# Mutating a minibinder against adenylate kinase

The starting design is a 68-residue minibinder that lays one of its strands alongside a strand of its target, adenylate kinase from Pseudomonadota, and rests the face of its sheet against a helix near the enzyme's C-terminus. Every structure and binding outcome described here is computed, not measured.

Target sequence: MSKRIYISGASGAGVSTLGAALADSLQVPHFDVDDYYWCPTDPPFEQSRPPEERLLLLKRALADLPWVLSGSLDDWGAELIQRADLVVFIDTPTLLRLERLRSRELQRYGQRILLGGDMHANHQKFLAWAESYETGSRAGRSRPRHELWLKHLTKPTLRLNGEMTVAELLMNVLTAIPDLHHQKSTRA

Starting binder: MTYEETKRRLRGYDYTVYELDGGRKYIFVVYFPETRKYSVLLFEGNTITVYKSFADKDEALRFAARFR

The two are predicted to dock like this:
Amino acid sequence: MSKRIYISGASGAGVSTLGAALADSLQVPHFDVDDYYWCPTDPPFEQSRPPEERLLLLKRALADLPWVLSGSLDDWGAELIQRADLVVFIDTPTLLRLERLRSRELQRYGQRILLGGDMHANHQKFLAWAESYETGSRAGRSRPRHELWLKHLTKPTLRLNGEMTVAELLMNVLTAIPDLHHQKSTRA
Amino acid sequence: MTYEETKRRLRGYDYTVYELDGGRKYIFVVYFPETRKYSVLLFEGNTITVYKSFADKDEALRFAARFR
Repeated sequence: MSKRIYISGASGAGVSTLGAALADSLQVPHFDVDDYYWCPTDPPFEQSRPPEERLLLLKRALADLPWVLSGSLDDWGAELIQRADLVVFIDTPTLLRLERLRSRELQRYGQRILLGGDMHANHQKFLAWAESYETGSRAGRSRPRHELWLKHLTKPTLRLNGEMTVAELLMNVLTAIPDLHHQKSTRA
Repeated sequence: MTYEETKRRLRGYDYTVYELDGGRKYIFVVYFPETRKYSVLLFEGNTITVYKSFADKDEALRFAARFR
């Protein structure tokens, strides 16, 4: 089975969007790491689960299935990355990531993220955290940590320019999937 | 990932390939009929890096030449 794909990138890079499109194309389930990372609260993103709990829940969901897994496994999910047949990293310029995050959060939460809303303060903190990705002057995902991880990764790896459309990204992923034990298709 | 593995994965597509650094790197310019775009890819070690897609073939080839 060579259809276990892990997709990572900075917040706002397009990781979940590509993950969903890829999973649909491959006819395999899509798992979003955020569903396992965070306790389901309202407002969301208030309380993270302990790392060992995230891992246990995600291992149960993945089981022995093929899958597309998208999101951050930084510092707690290396075991799951080792199960992937391909690691995909989406590199999207920070200005574009911030634009996407603002647009998506406004669409999803509306007035709640605007001045006076109950999610406004958290939205601002999230954007500041996302903006500092390039320097890594705070906790969590960062360019220095991701580049170091990618440098030492021994699995087949695909780095994508996140400025490309989802259709363009998808075609490049489909051609990069390993076919070590599978009957080959004469058409890609 | 070897040059032969990359060619196998690109089987069925039109592409141009440039060998660099004594065969340690390869630049591919691949046409995807599905998007009608040319993707410029670098193959090195176990990593494929997709830089950009172009509608115009000559633009893609000029971009790829920057690595030669």

The binder's stretch from N46 to Y51, centred on strand 4, hydrogen-bonds through its backbone to target T157, R159 and N161. Along the target helix, binder F32 covers M171, N172 and T175, binder K37 forms a salt bridge with E168, and binder S39 hydrogen-bonds to N172.

Each candidate is made from the parent sequence, meaning the best design so far. All mutations are in the binder, and residues numbered above 68 always belong to the target.

## L10->A and T47->L

With L10->A and T47->L together, predicted binding is much weaker. In helix 1, L10 grazes target T175, while alanine makes no lasting contact. On strand 4, T47 lies against target T157 and R159, and leucine keeps only T157. Threonine's β-branched shape may suit the strand better, and L10 may help support the fold, but the effects cannot be separated.

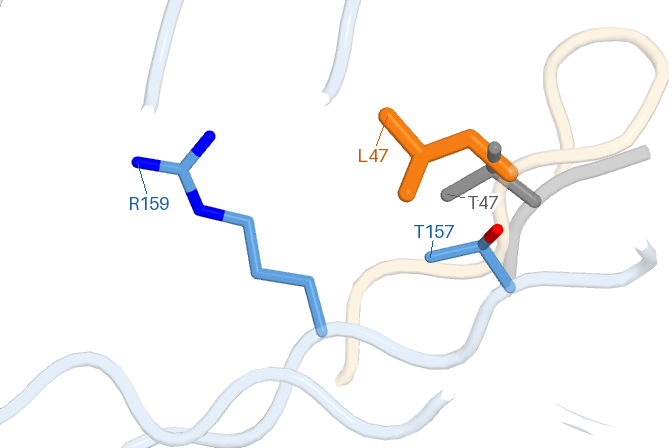
T47->L beside target T157 and R159, with the old side chain in gray, the new one in orange and target residues in blue. Only one of the repeated predictions is pictured each time, with dashes for its possible hydrogen bonds; a bond that most other predictions lack is treated as absent in the text.

## I48->L

The strand 4 mutation I48->L is expected to reduce affinity sharply. I48 pairs its backbone with target T157 and R159 and sets its side chain against L158, whereas the leucine candidate cannot be placed reliably on the target. Leucine favors strands less than isoleucine does, which may matter in this particular sequence background.

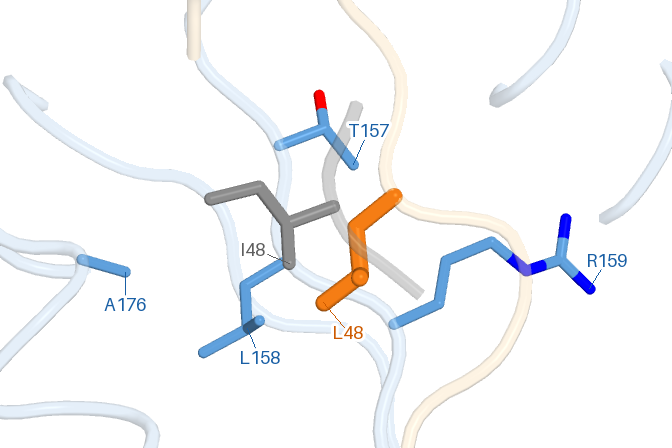
I48->L, overlaid on the parent's pose, with target T157, L158, R159 and A176.

## R9->N

R9->N, in helix 1, is predicted to stabilize the complex. Arginine hydrogen-bonds to the backbone of target A176. Asparagine instead bonds to the backbone of T175 and I177, nestles against T175 and H181, and reaches H181 with a hydrogen bond from its own backbone. Its short amide probably suits the backbone groups exposed where the target helix ends.

Elsewhere, binder E5 now meets P178, although this brings it near the like-charged D179, and binder S53 meets E168. Binder Y13 loses T175, and F32 loses N172. This candidate becomes the parent sequence.

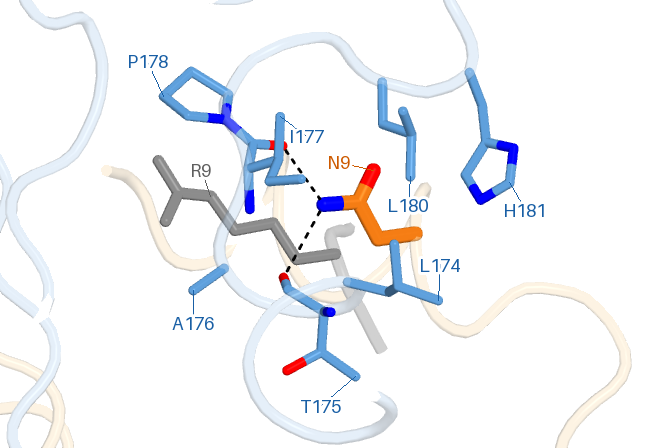
R9->N among target T175, A176, I177 and H181.

## K52->R

K52->R leaves predicted binding essentially unchanged. This loop lysine only brushes target N161 and M164, and arginine brushes just M164. Exchanging one positive side chain for another at the rim seems to matter little, and the parent sequence keeps K52.

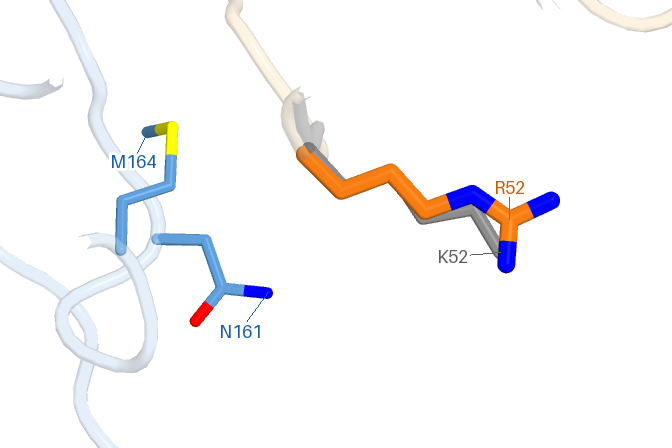
K52->R near target N161 and M164.

## R8->L and F32->K

The candidate carrying R8->L and F32->K comes out far behind in the prediction. In helix 1, position 8 trades glancing contacts with target D179 and H181 for one with H182. On strand 2, the F32 ring covering M171 and T175 gives way to a lysine that hydrogen-bonds to N172. Binder N9 also loses its bond to T175, and E5 leaves P178 and D179. Losing nonpolar cover on the helix is a plausible cause, though R8->L may contribute.

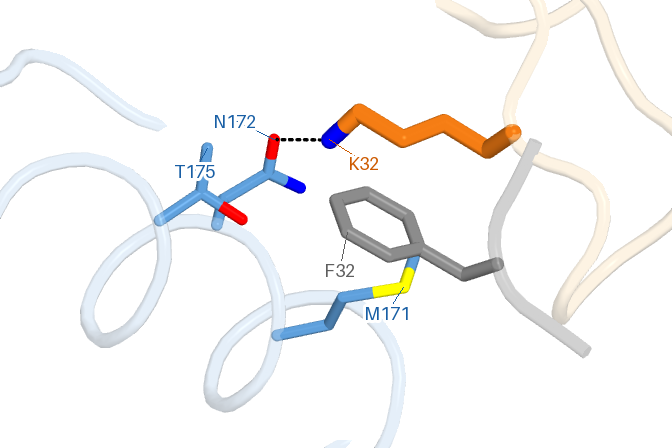
F32->K facing target M171, N172 and T175.

## N9->M and I48->N

Combining N9->M with I48->N is predicted to destabilize the complex severely, and no dependable binding arrangement emerges. Methionine lacks the amide that N9 offers to the backbone of target T175 and I177. Asparagine at 48 puts a polar group where isoleucine touches the nonpolar L158 and A176. Either could account for the result.

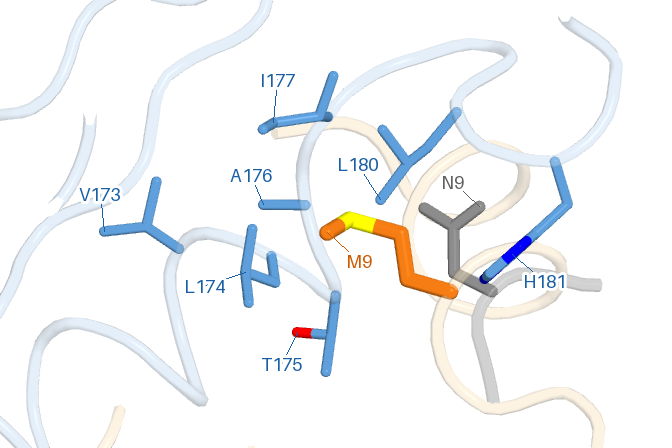
N9->M, superimposed on the parent's pose, near target T175, I177 and H181.

## E5->W and V50->Y

Predicted binding is far weaker with E5->W and V50->Y. In the parent sequence, E5 in helix 1 touches target P178, while V50 on strand 4 pairs with the backbone of R159 and N161 and fits among L160, M164 and N172. The candidate has no trustworthy placement. Tyrosine may be too large for the valine's niche, but the tryptophan could also be responsible.

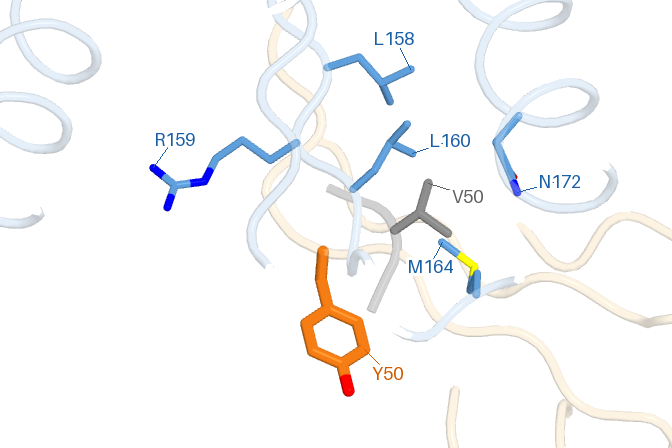
V50->Y, overlaid on the parent's pose, with target L160, M164 and N172.

## F32->L

F32->L is expected to reduce affinity. Leucine retains the contact with target M171 but no longer reaches T175. Binder N9 also stops resting against T175 and E5 leaves P178 and D179, while T35 picks up M171. A smaller hydrophobic side chain apparently does only part of the ring's job of spanning a helical turn.

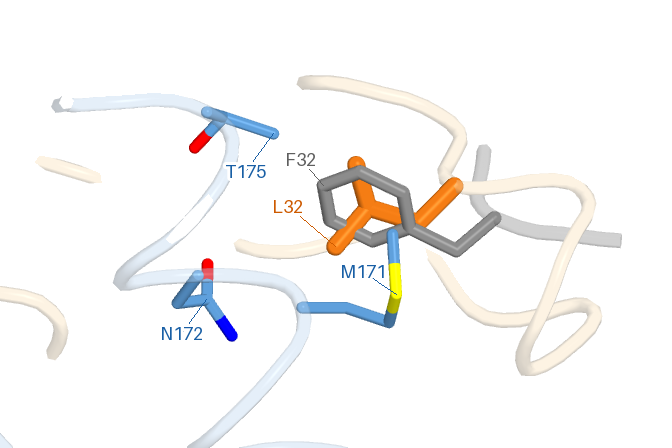
F32->L beside target M171, N172 and T175.

## E34->R

The loop mutation E34->R is predicted to diminish binding. Both side chains lean on target M171, so the local contact does not explain the difference. Farther away, binder E5 loses P178 and N9 no longer lies against H181, suggesting that the charge reversal may shift how helix 1 sits.

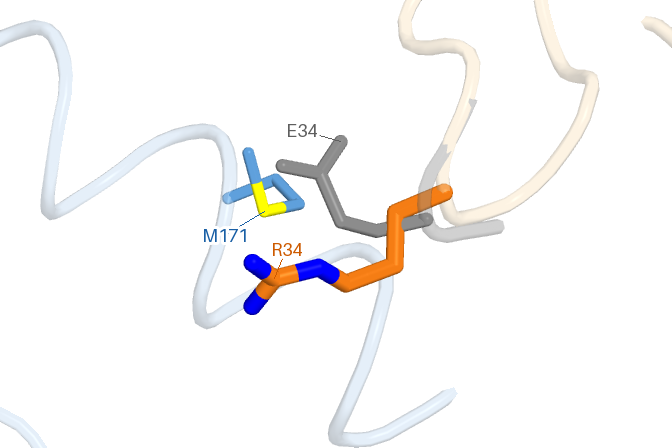
E34->R next to target M171.

## N46->T

N46->T comes out about level with the parent sequence in the prediction. In the loop before strand 4, asparagine hydrogen-bonds to the backbone of target L153, T154 and K155 and rests on K155. Threonine keeps only the backbone pairing with T157, so those other contacts appear dispensable. The mutation is not carried forward.

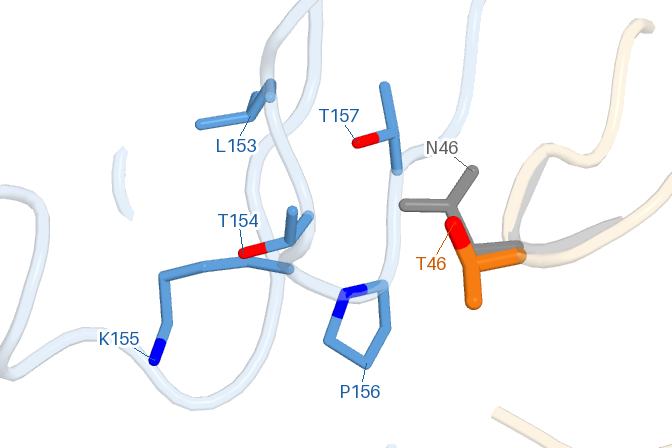
N46->T along target residues L153 to T157.

## K37->R

With K37->R, on strand 3, expected affinity holds steady. Arginine preserves both the close contact and the salt bridge with target E168, so either positive residue seems to serve. Binder S53 switches from touching E168 to hydrogen-bonding with it, and E5 loses P178. The parent sequence retains lysine.

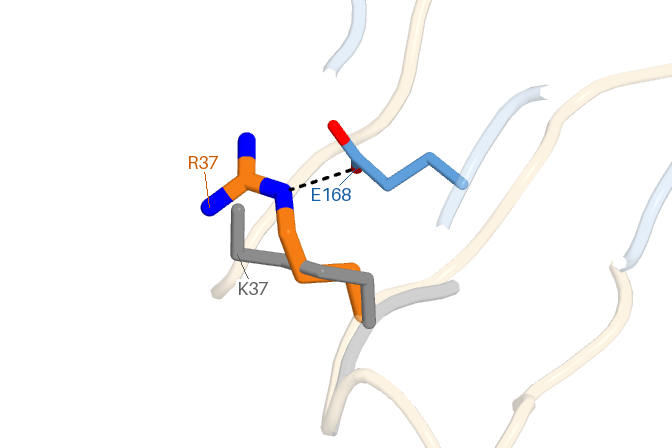
K37->R opposite target E168.

## I48->L and T49->Y

Together, I48->L and T49->Y are predicted to diminish binding greatly. L48 keeps the backbone pairing and the contact with target L158 but loses A176, and Y49 lies against R159 as threonine does. Binder E5, N46 and S53 lose side-chain packing against P178, K155 and E168, respectively, while F32 gains N172. Replacing neighbouring β-branched residues may make strand 4 less favorable, although this candidate isolates neither mutation.

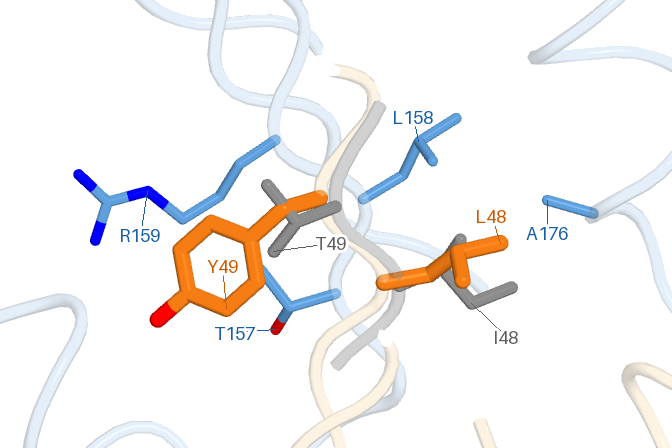
I48->L and T49->Y with target T157, L158, R159 and A176.

## L41->E

L41->E falls far behind in the prediction. On strand 3, leucine makes only faint contact with target N172 and T175. With glutamate, the binder docks differently and forms a salt bridge to target R60. A charge is probably poorly tolerated on this face of the sheet, and a salt bridge in a new orientation need not compensate for leaving the original one.

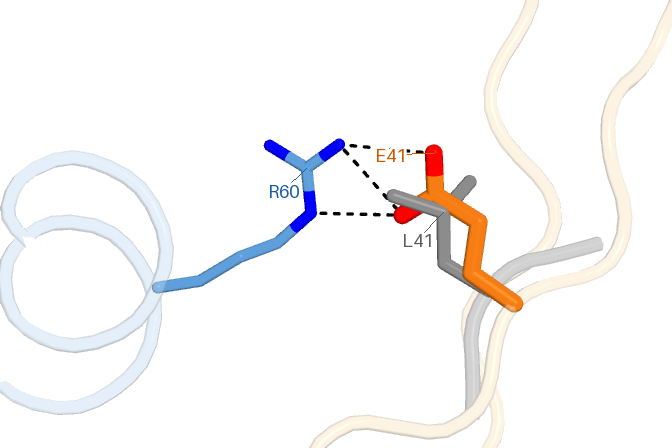
L41->E and target R60, with the parent binder overlaid on the candidate's pose.

## F32->E

A large loss of affinity is expected from F32->E. The ring spanning target M171 and T175 is gone, and the binder's position becomes uncertain. Glutamate offers little nonpolar surface and is costly to shield from water. Together with the leucine and lysine candidates, this suggests that position 32 needs both size and hydrophobicity.

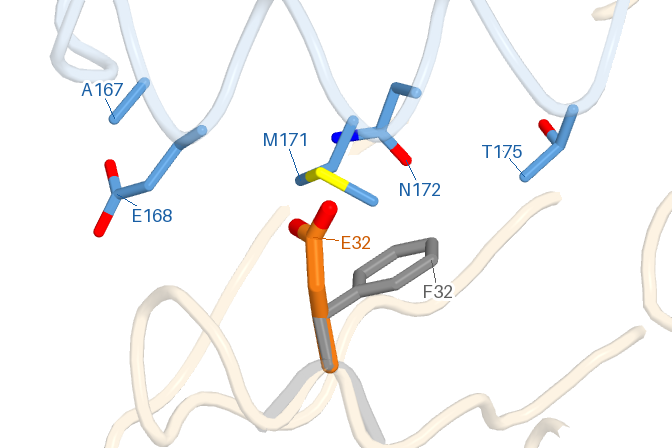
F32->E, superimposed on the parent's pose, with target E168, M171, N172 and T175.

## V50->Q and S53->W

The pair V50->Q and S53->W is predicted to destabilize the complex greatly, leaving no well-defined docking. Glutamine brings a longer, polar side chain to the valine's place beside target L160 and M164. Tryptophan adds bulk where the small loop residue S53 meets M164 and E168. Either or both may disturb this end of the paired strands.

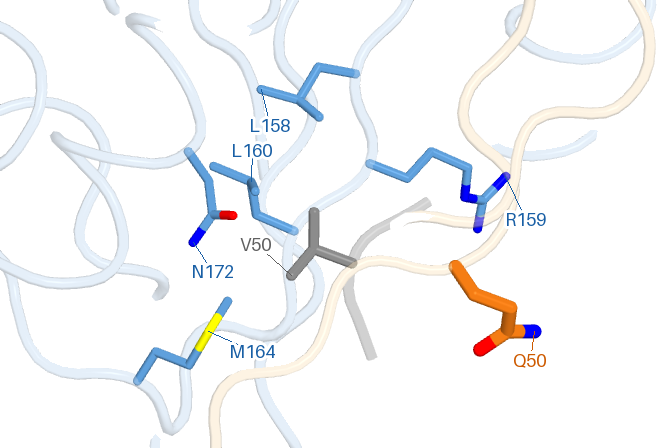
V50->Q, overlaid on the parent's pose, near target L160, M164 and N172.

## N9->M

With N9->M alone, predicted binding is much weaker, and the binder finds no convincing position. This mutation is therefore sufficient for a large predicted loss without I48->N. Methionine's side chain cannot reproduce the hydrogen bonds to target T175 and I177, which supports the idea that asparagine's value lies in its polar contacts.

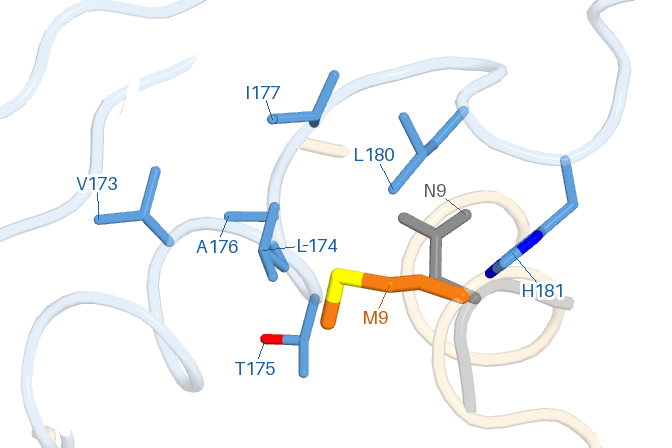
N9->M, placed on the parent's pose, among target L174, T175, I177 and H181.

## K37->R and I48->L

Combining K37->R with I48->L makes little difference to predicted binding, and neither is kept. R37 maintains the salt bridge to target E168. L48 retains the strand pairing and L158 but loses A176.

Leucine at 48 is thus tolerated here, unlike in the starting design or alongside T49->Y. Support from N9 or R37 might explain this, but the contacts do not settle it.

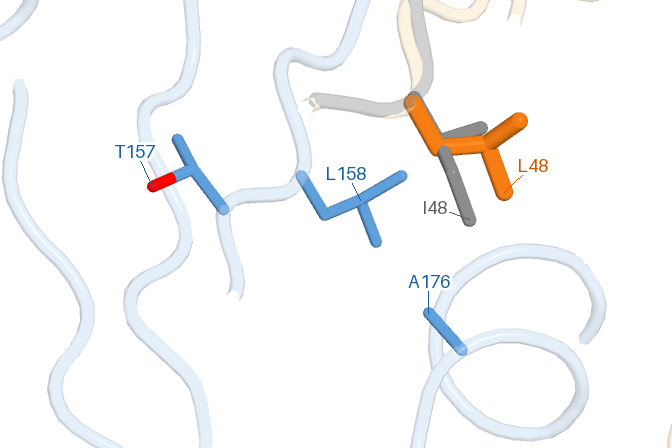
I48->L beside target T157, L158 and A176.

## Y3->A and L61->F

Y3->A with L61->F is expected to enhance affinity. Binder positions 3, in helix 1, and 61, in helix 2, make no persistent contact with the target before or after, so direct contacts do not explain the gain. The pair may adjust the binder's internal packing, and neither mutation can be credited alone. Both are carried forward.

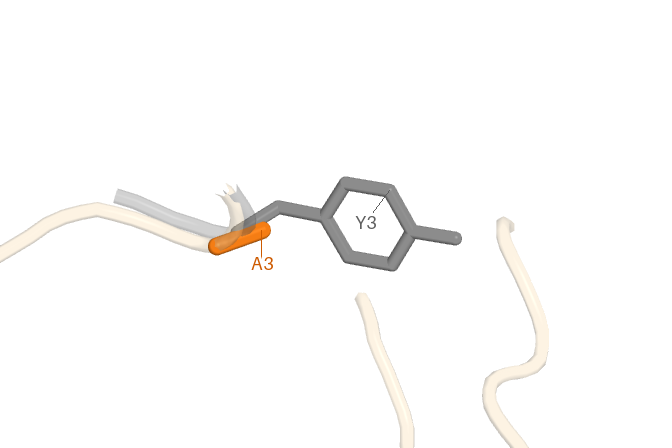
Y3->A in the binder, with no target residue near enough to be drawn.

## The final design and what the target wants

The best design carries Y3->A, R9->N and L61->F. Its predicted binding is much stronger than that of the starting design, and its interface is modelled with confidence. Binder N9 now also hydrogen-bonds to the backbone of target L174, binder R8 forms a salt bridge with D179, and binder L10 rests against T175.

Final binder: MTAEETKRNLRGYDYTVYELDGGRKYIFVVYFPETRKYSVLLFEGNTITVYKSFADKDEAFRFAARFR

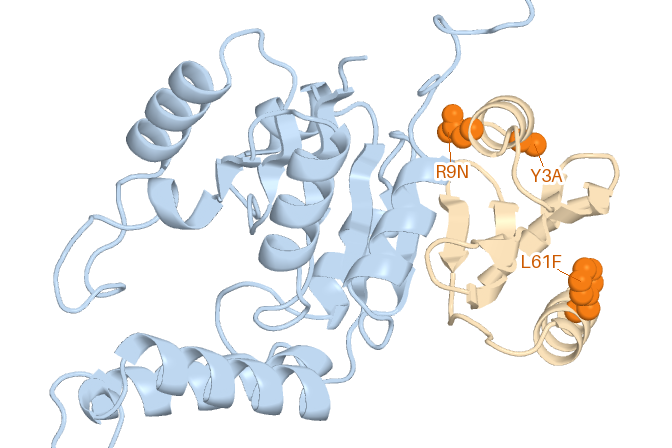
The final complex, with the target in pale blue, the binder in pale orange and the side chains changed from the start as orange spheres.

The predictions favor a binder strand that pairs with the target from T157 to N161 and carries compact, β-branched side chains. Isoleucine is the most dependable residue tried at binder position 48, against target L158 and A176, and valine fits at 50, against L160 and M164. Along the target helix, they favor a large hydrophobic ring at binder position 32 and asparagine at 9 to bond with the backbone where the helix ends. Lysine and arginine at 37 serve about equally opposite target E168.

Binder positions 46 and 52 tolerate the conservative changes tried, and positions outside the interface are worth exploring. The predictions argue against charge at 32, glutamate at 41, methionine at 9 and arginine at 34. Bulkier or more polar replacements along strand 4 also look risky, although that evidence comes from paired mutations.